# Interface substitutions in a minibinder against a Streptomyces CAP domain

Target sequence: MNRKIAYTATLITAVAFFTSAGSCDPGAPGSSQSVLDAVNEKRVSVGCPKVKGDEKLRIAADKYVVDLHDHPEVRNKPWPHPGSDGSTAPSRISAAGFAPATNIGEIAFVDTTAKTQDQHVTDTINWWWASPPHRAAISDCAFTRAGVALVYPNNQWFTVVSFGRLQGD

Starting minibinder sequence: MSFALKDGKPAIKLPREFLESIKKLVEEFNKENPEAAKSGKKVFEVEAEDEAIYLVLMDGWIAEEFKESVEKFFKKLREILGDPLY

Computed backbone of the complex, before any changes:
């Protein structure tokens, strides 16, 4: 929970926190938690511990989900989860400060069918669960943390979940 | 898609049911790129454990000299995995 209006500048080199959290924002507050809850329901069903939300993983997920929207050509590249800037899921997660990590994962769903938030969460978790490599990522009991990011322009839904385990977890 | 560190290198972690397909794909890559088997230029290795396999991305996987072959490899990998979108 942070406050403070936007600092006049990045005058402070320590940590700049922008306000959020205490008030609802349009279309965001429920959807990331709903995805995290759906992931954790599946994890519990296979005997894995729940993953906890992690802000650094959320930052990594956000960078990639925005990239998927802003640079749709990356979705056609053959290598795994390519960023438009040449980044990879591990490099995005490390760049967000999630280090040293022993395990990381990333799953995504691009849903171009217009639908409600609830339908999107349902369709997303069901699609991942029906797909062996996505189910294996959700079911990887080594993960202890996750971050979720979505963008939903024009009622189309792009979702990324980044998973992780820090050394020592 | 799951990634892990194997001896400090990024690895794609996959269910064991893909072991033979991935081994064959790496063997085809190495046959087509014999220099990728040499020290310092390895691109892919496969490590199998009881519950999972790891496709290890060795230092050579980002080398420009293998770029087209690596793209072809991941296209085939995507087909094997059933087109797991991002």

The target is a CAP domain-containing protein from an unclassified Streptomyces, possibly one domain of it. The first strand of the 86-residue binder pairs with the backbone of target Ile104 and Glu106. Its second helix lies against the target loop Pro78–Trp79–Pro80, while other contacts reach target Pro132, Pro133, Ala136 and Asp140.

All structures and binding effects described here are predictions, not measurements. Each mutant derives from the running best, initially the starting design, and its substitutions are carried forward only if it ranks higher. Substitutions always refer to the binder.

## The C-terminal tail and second helix

The first mutant combines p.Ala48Val, p.Lys75Glu and p.Tyr86Trp. Binder Ala48 has no persistent contact, Lys75 grazes target Pro78, and Tyr86 rests against target Leu68, Arg75 and His81. The combination is predicted to be neutral. The tryptophan reaches target Tyr64, Leu68, Val74, Arg75 and Pro82 and hydrogen-bonds to the backbones of Arg75 and Ala108, so a broader footprint need not improve a design.

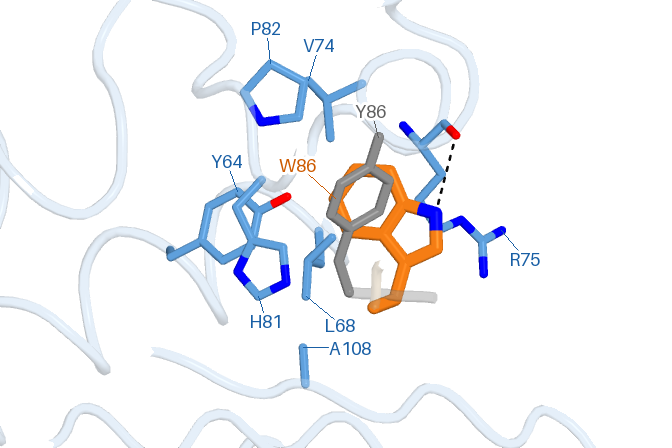
The p.Tyr86Trp site, with the old side chain gray, the new one orange and target residues, including Leu68, Arg75 and His81, blue. Only one of the repeated predictions is pictured each time, with dashes for its possible hydrogen bonds; a bond that most other predictions lack is treated as absent in the text.

In the second helix, p.Phe74Glu and p.Leu81Arg replace a ring lying against target Pro78, Trp79 and Pro80 and a leucine touching target Pro133. This mutant ranks far lower. It cannot be placed reliably on the target, plausibly because these nonpolar surfaces offer charged groups little compensation for lost water.

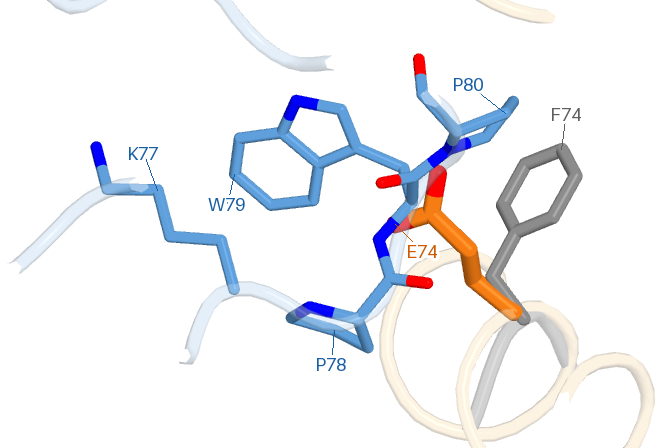
The p.Phe74Glu substitution, superposed on the earlier pose beside target Pro78, Trp79 and Pro80.

## The paired strand and flanking contacts

The next mutant carries p.Phe3Pro, p.Lys75Asp and p.Arg78His. Binder Phe3 contacts target Pro90 and Ile104 and pairs with the Ile104 backbone. Binder Lys75 skims target Pro78, while binder Arg78 hydrogen-bonds to the main chain of target Arg75 and Lys77. The calculation strongly disfavors the set and yields no dependable binding mode. Proline lacks an amide hydrogen and may disrupt strand pairing, and histidine may fall short of arginine's partners.

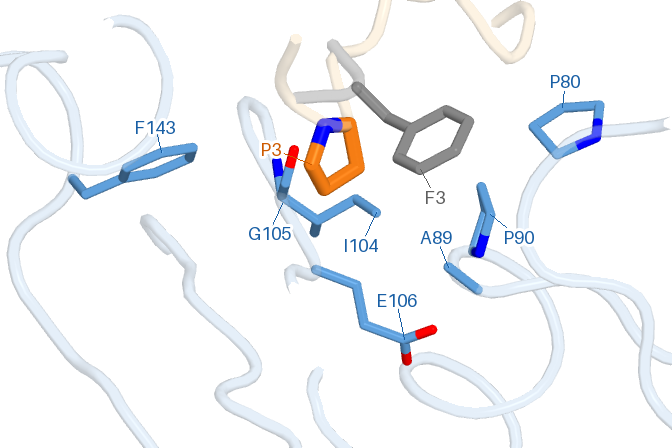
The p.Phe3Pro substitution, overlaid on the earlier pose near target Pro90, Ile104 and Glu106.

Together, p.Lys13Arg, p.Glu17Arg and p.Glu71Asp alter, respectively, a salt bridge to target Asp140, a marginal contact with target Pro132 and packing against target Pro78 and Trp79. They are expected to reduce affinity. The resulting geometry is uncertain, so the charge reversal and the shorter acid are only candidate causes.

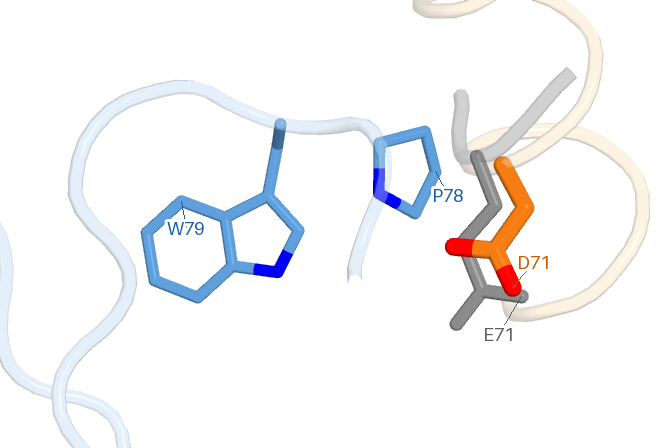
The p.Glu71Asp site with target Pro78 and Trp79.

With p.Phe3Gly and p.Phe74Leu, the binder changes both the ring at target Pro90 and Ile104 and the ring at the target's Trp79 loop. The pair is predicted to be strongly deleterious. No convincing arrangement emerges, perhaps because aromatic surface is lost at two sites and glycine makes the strand more flexible.

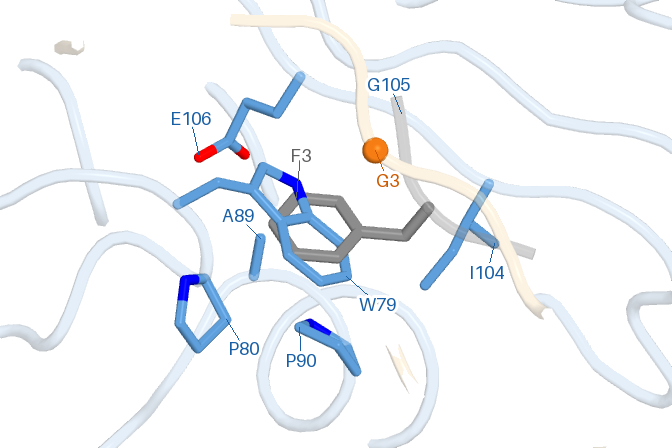
The p.Phe3Gly site with target Pro90, Ile104 and Glu106.

The single substitution p.Pro15Arg changes a loop residue that rests on target Ala136. It is predicted to destabilize the complex greatly. The binder's placement becomes unclear, and here one substitution is responsible. Proline probably shapes the loop while fitting a small nonpolar spot that suits a long cation poorly.

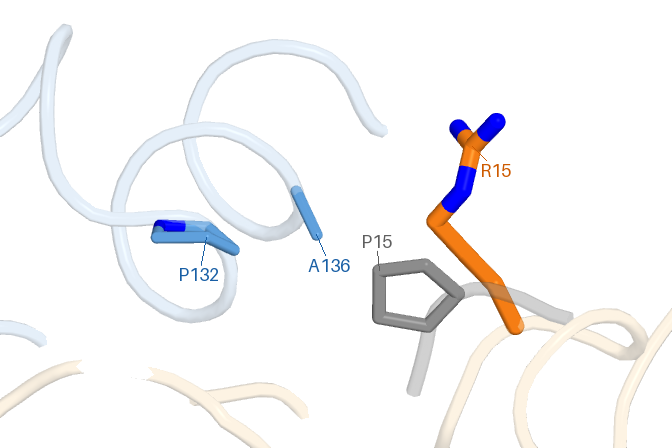
The p.Pro15Arg site with target Pro132 and Ala136.

## The N-terminal strands and the tail

Next, p.Leu5Tyr and p.Tyr86Phe replace a leucine that brushes target Ala101 and Thr102 and the tyrosine beside target Leu68, Arg75 and His81. The ranking is essentially unchanged. Binder Tyr5 makes only glancing contacts with target Pro90, Ala101, Thr102 and Ile104, and binder Phe86 finds no lasting partner. The original terminal contacts therefore seem dispensable.

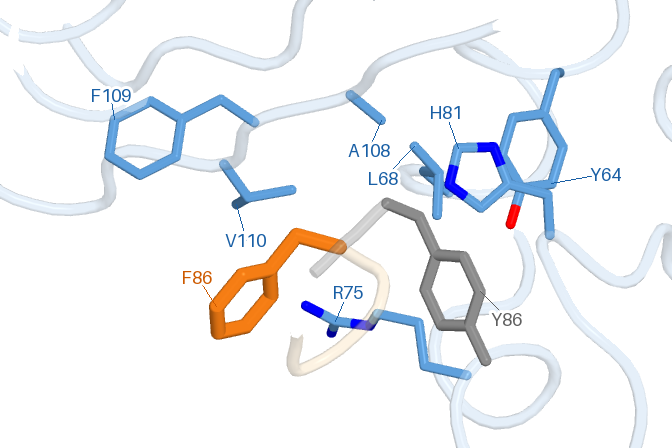
The p.Tyr86Phe site with target Leu68, Arg75 and His81.

Another mutant joins p.Phe3Tyr, p.Leu81Met and p.Pro84Ile. Binder Phe3 lies against target Pro90 and Ile104, binder Leu81 meets target Pro133, and binder Pro84 has no regular partner. This design ranks lower. Without a trustworthy pose, the contacts cannot show whether the added hydroxyl, the flexible methionine or the loss of a loop proline matters.

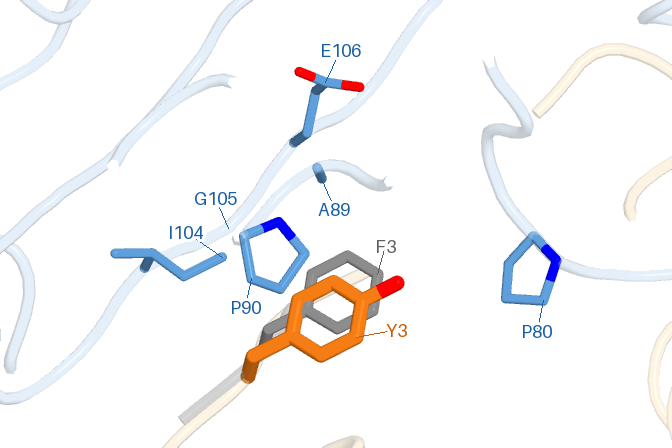
The p.Phe3Tyr site with target Ala89, Pro90 and Ile104.

The pairing of p.Pro10Leu with p.Tyr86Phe changes a second-strand proline lacking stable target contacts and, again, the tyrosine at target Leu68, Arg75 and His81. It is favored by the calculation and becomes the running best. Binder Leu10 lightly meets target Pro90, while binder Phe86 moves onto target Trp79 and Pro80. Since the earlier mutant containing Phe86 is neutral, a more regular strand without proline is an attractive explanation, but neither substitution is tested alone.

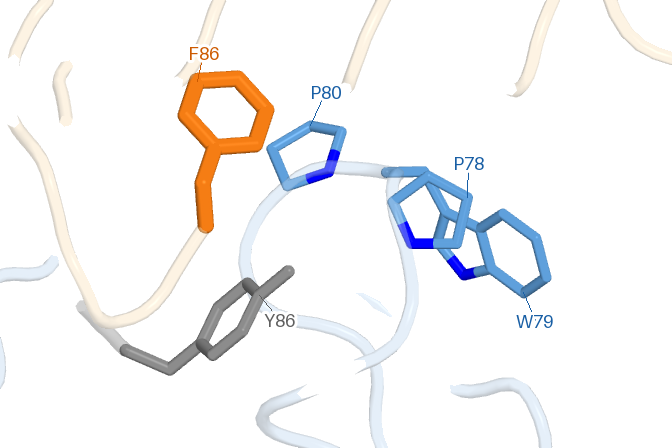
The p.Tyr86Phe site near target Pro78, Trp79 and Pro80, with the old binder superposed on the new pose.

## Contacts with the proline-rich surfaces

On this background, p.Phe3Leu, p.Phe18Thr and p.Asp83Ser are introduced together. Binder Phe3 now contacts target Ala89 and Pro90, binder Phe18 covers target Pro132 and Pro133, and binder Asp83 hydrogen-bonds to target His134. A large reduction in affinity is expected. No well-defined complex results; the smaller side chains may leave the prolines uncovered and the histidine out of reach.

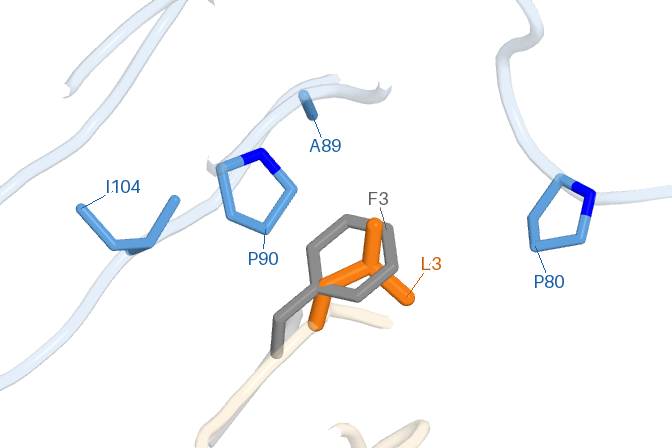
The p.Phe3Leu substitution, placed on the earlier pose beside target Ala89, Pro90 and Ile104.

The substitutions p.Phe18Ser and p.Glu71Phe replace the ring over target Pro132 and Pro133 and the glutamate against target Pro78 and Trp79. The mutant is strongly disfavored by the calculation. Binder Ser18 holds no contact, and Phe71 retains only target Pro78. Despite added packing elsewhere, binder Pro15 leaves target Pro133 and Ala136, and binder Arg78 loses its bond to target Arg75. Both mutants lacking binder Phe18 fare very poorly, suggesting an anchoring role, although neither isolates it.

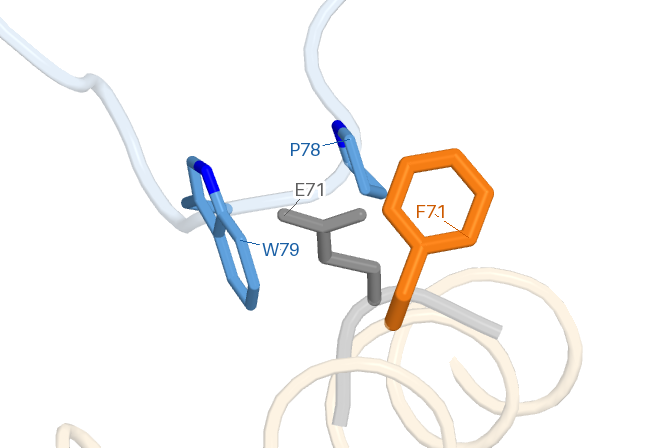
The p.Glu71Phe site with target Pro78 and Trp79.

The set p.Phe74Gln, p.Arg78Gln and p.Pro84Ala affects, respectively, the ring on target Pro78, Trp79 and Pro80, a hydrogen bond to the target Arg75 backbone, and a contact with target Trp127. It is predicted to be deleterious. The binder shifts: its Gln74 keeps only target Trp79, its Gln78 just reaches target Pro78, and its Glu71 disengages. Binder Ala84 meets target Pro133 and His134, and binder Met1, Ile12 and Leu77 gather around target Trp79, but these gains apparently cannot replace the original fit.

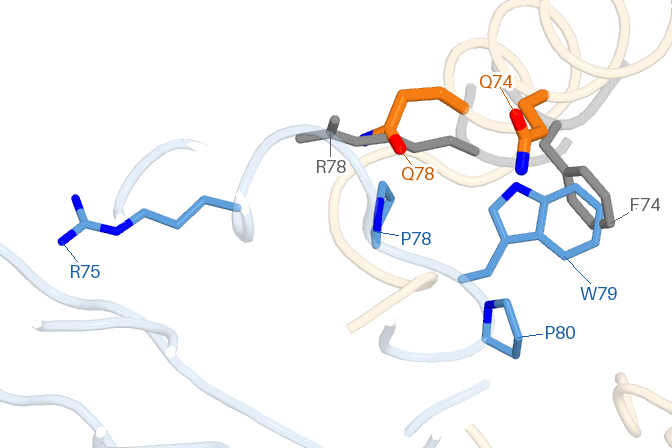
The p.Phe74Gln and p.Arg78Gln sites with target Arg75, Pro78, Trp79 and Pro80.

## The margins of the interface

In the following mutant, p.Leu5Tyr, p.Lys13Arg and p.Lys75Glu come together. Binder Leu5 has no consistent contact here, Lys13 forms a salt bridge with target Asp140, and Lys75 grazes target Pro78. The combination is predicted to stabilize the complex and becomes the running best. Binder Tyr5 lies against target Ala101 and Thr102 and bonds to the Thr102 backbone. Binder Arg13 keeps the salt bridge and adds packing, while binder Glu75 and Leu10 settle against target Pro78 and Pro90, respectively.

Longer strand pairing and closer packing may outweigh the contacts that binder Pro15 and Glu71 lose with target Pro133 and Trp79. Each substitution has already appeared in a mutant that brings no gain, so context evidently matters.

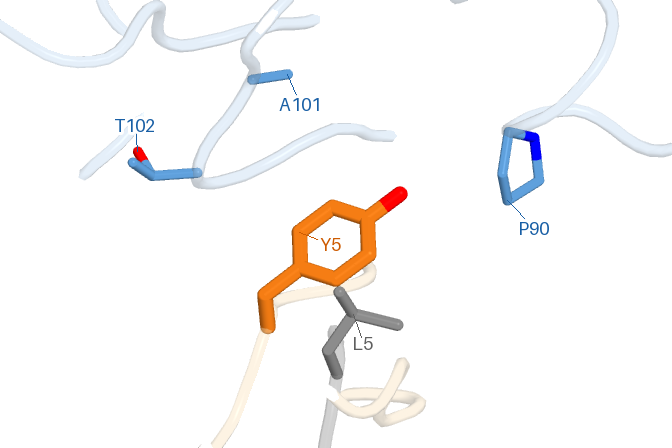
The p.Leu5Tyr site with target Pro90, Ala101 and Thr102.

In the tail, p.Leu85Ile changes a residue that touches target Arg75, Ala108 and Phe109 and bonds through its backbone to target His81. The predicted effect is neutral, and leucine stays. Isoleucine contacts target Ala108, Phe109 and Val110 without that bond, in what seems an even exchange.

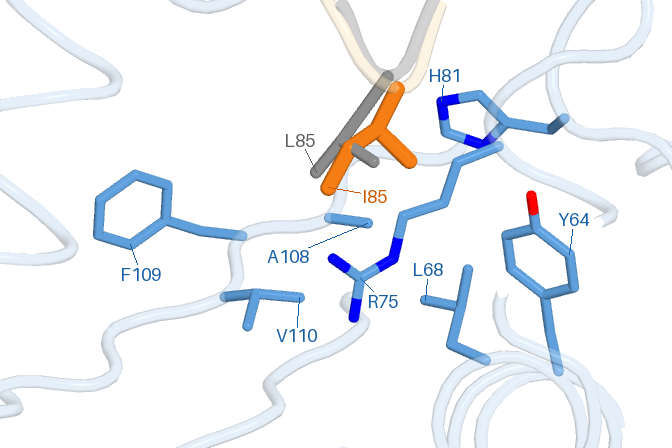
The p.Leu85Ile site with target Arg75, His81, Ala108, Phe109 and Val110.

## Aromatic positions facing target Pro90 and Trp79

Now made alone, p.Phe3Tyr adds a hydroxyl to the ring against target Pro90 and Ile104. The mutant ranks higher and becomes the running best. Tyrosine preserves both contacts and the backbone pairing, and binder Ser2 gains a hydrogen bond to target Asp140. The hydroxyl has no evident partner, so a subtle adjustment of the strand may be responsible. The earlier loss with this substitution probably reflects its companions or its background.

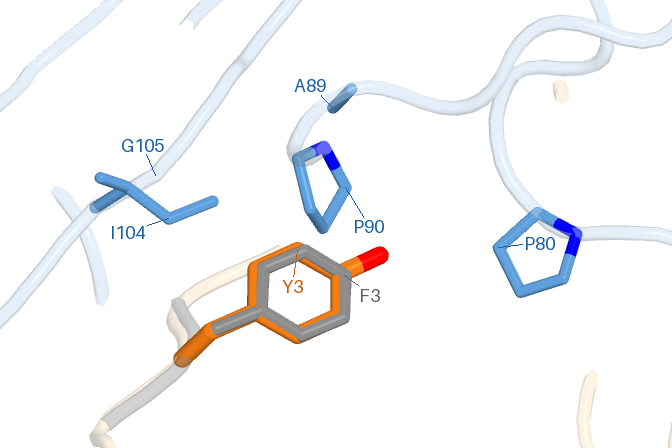
The p.Phe3Tyr site with target Pro80, Pro90 and Ile104.

A further mutant carries p.Tyr3Trp, p.Leu10Val and p.Glu75Ala. Binder Tyr3 and Leu10 share target Pro90, with Tyr3 also meeting target Ile104, and binder Glu75 touches target Pro78. The set is expected to reduce affinity sharply. Tryptophan spreads across more of the target, but its backbone bond moves from target Ile104 to Glu106. Binder Val10 only brushes target Trp79, binder Ala75 loses contact, and hydrogen bonds from binder Ser2 and Phe86 disappear. The larger ring may force the strand out of register, though the two smaller residues could also contribute.

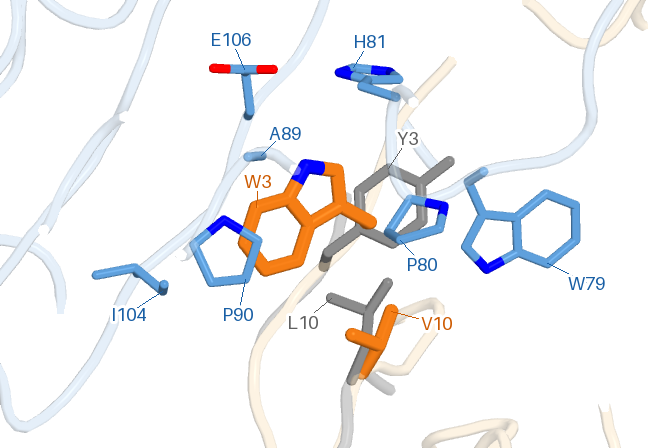
The p.Tyr3Trp and p.Leu10Val sites near target Trp79, Pro90, Ile104 and Glu106, with the old binder superposed on the new pose.

The combination p.Phe74Leu, p.Asp83Tyr and p.Phe86Ile alters, respectively, contacts with target Trp79 and Pro80, packing against target His134, and a residue now backbone-bonded to target His81. It is disfavored by the calculation. Binder Leu74 touches target Pro78 and Trp79 but not Pro80, and binder Tyr83 has no lasting partner. Binder Ile86 engages target Leu68, Arg75, Ala108 and Val110, with backbone bonds to target His81 and His134. Meanwhile, binder Ser2 and Leu85 lose target Asp140 and Phe109, respectively. A well-connected terminus seemingly cannot offset these losses.

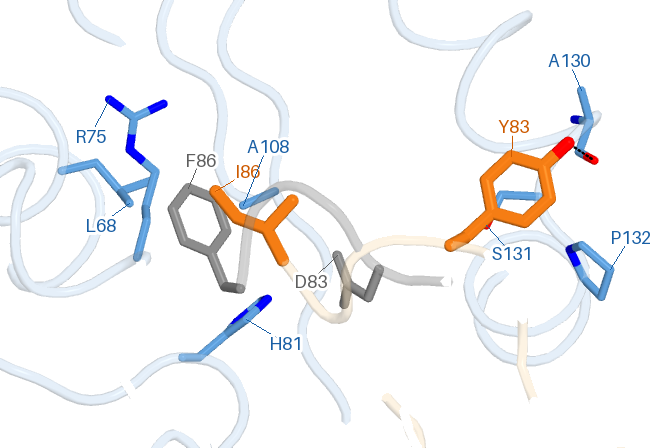
The p.Phe86Ile and p.Asp83Tyr sites with target Leu68, Arg75, His81, Ala108 and Pro132.

## The interface as a whole

The best design overall carries p.Phe3Tyr, p.Leu5Tyr, p.Pro10Leu, p.Lys13Arg, p.Lys75Glu and p.Tyr86Phe. It ranks far higher than the starting design, and its interface is predicted with confidence.

Final sequence: MSYAYKDGKLAIRLPREFLESIKKLVEEFNKENPEAAKSGKKVFEVEAEDEAIYLVLMDGWIAEEFKESVEKFFEKLREILGDPLF

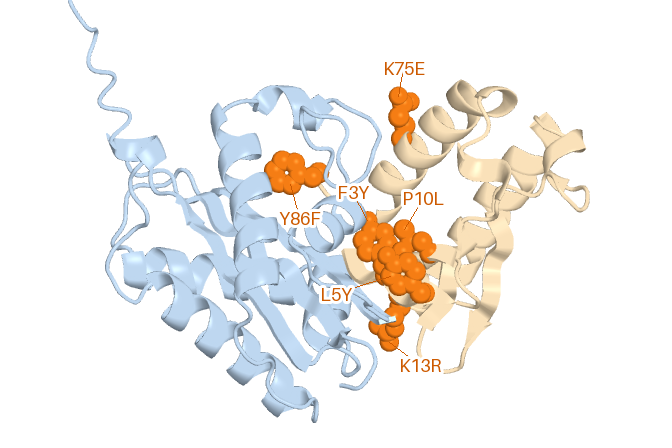
The final complex, with the target pale blue, the binder pale orange and side chains that differ from the start as orange spheres.

The predictions favor a binder strand whose positions 1, 3 and 5 pair with target Glu106, Ile104 and Thr102. Tyrosine is preferred to phenylalanine at position 3. Binder Tyr5, Leu10 beside target Pro90, and Arg13 opposite target Asp140 are each supported as parts of combinations.

Around the strand, the predictions favor rings against the target's nonpolar patches: binder Phe74 at target Trp79 and Pro80, binder Phe18 at target Pro132 and Pro133, and binder Pro15 at target Ala136. Long polar side chains complete the helical contact, with binder Glu71 and Glu75 against target Pro78 and binder Arg78 reaching the neighboring backbone. Tail positions 85 and 86 appear more tolerant of hydrophobic exchanges.

The clearest substitution to avoid is arginine at binder position 15. Combined mutants also argue against proline, glycine, leucine or tryptophan at position 3, small polar residues at 18, and nonaromatic residues at 74. Extra contacts alone are a poor guide to predicted affinity, particularly when the strand register or an aromatic anchor is lost.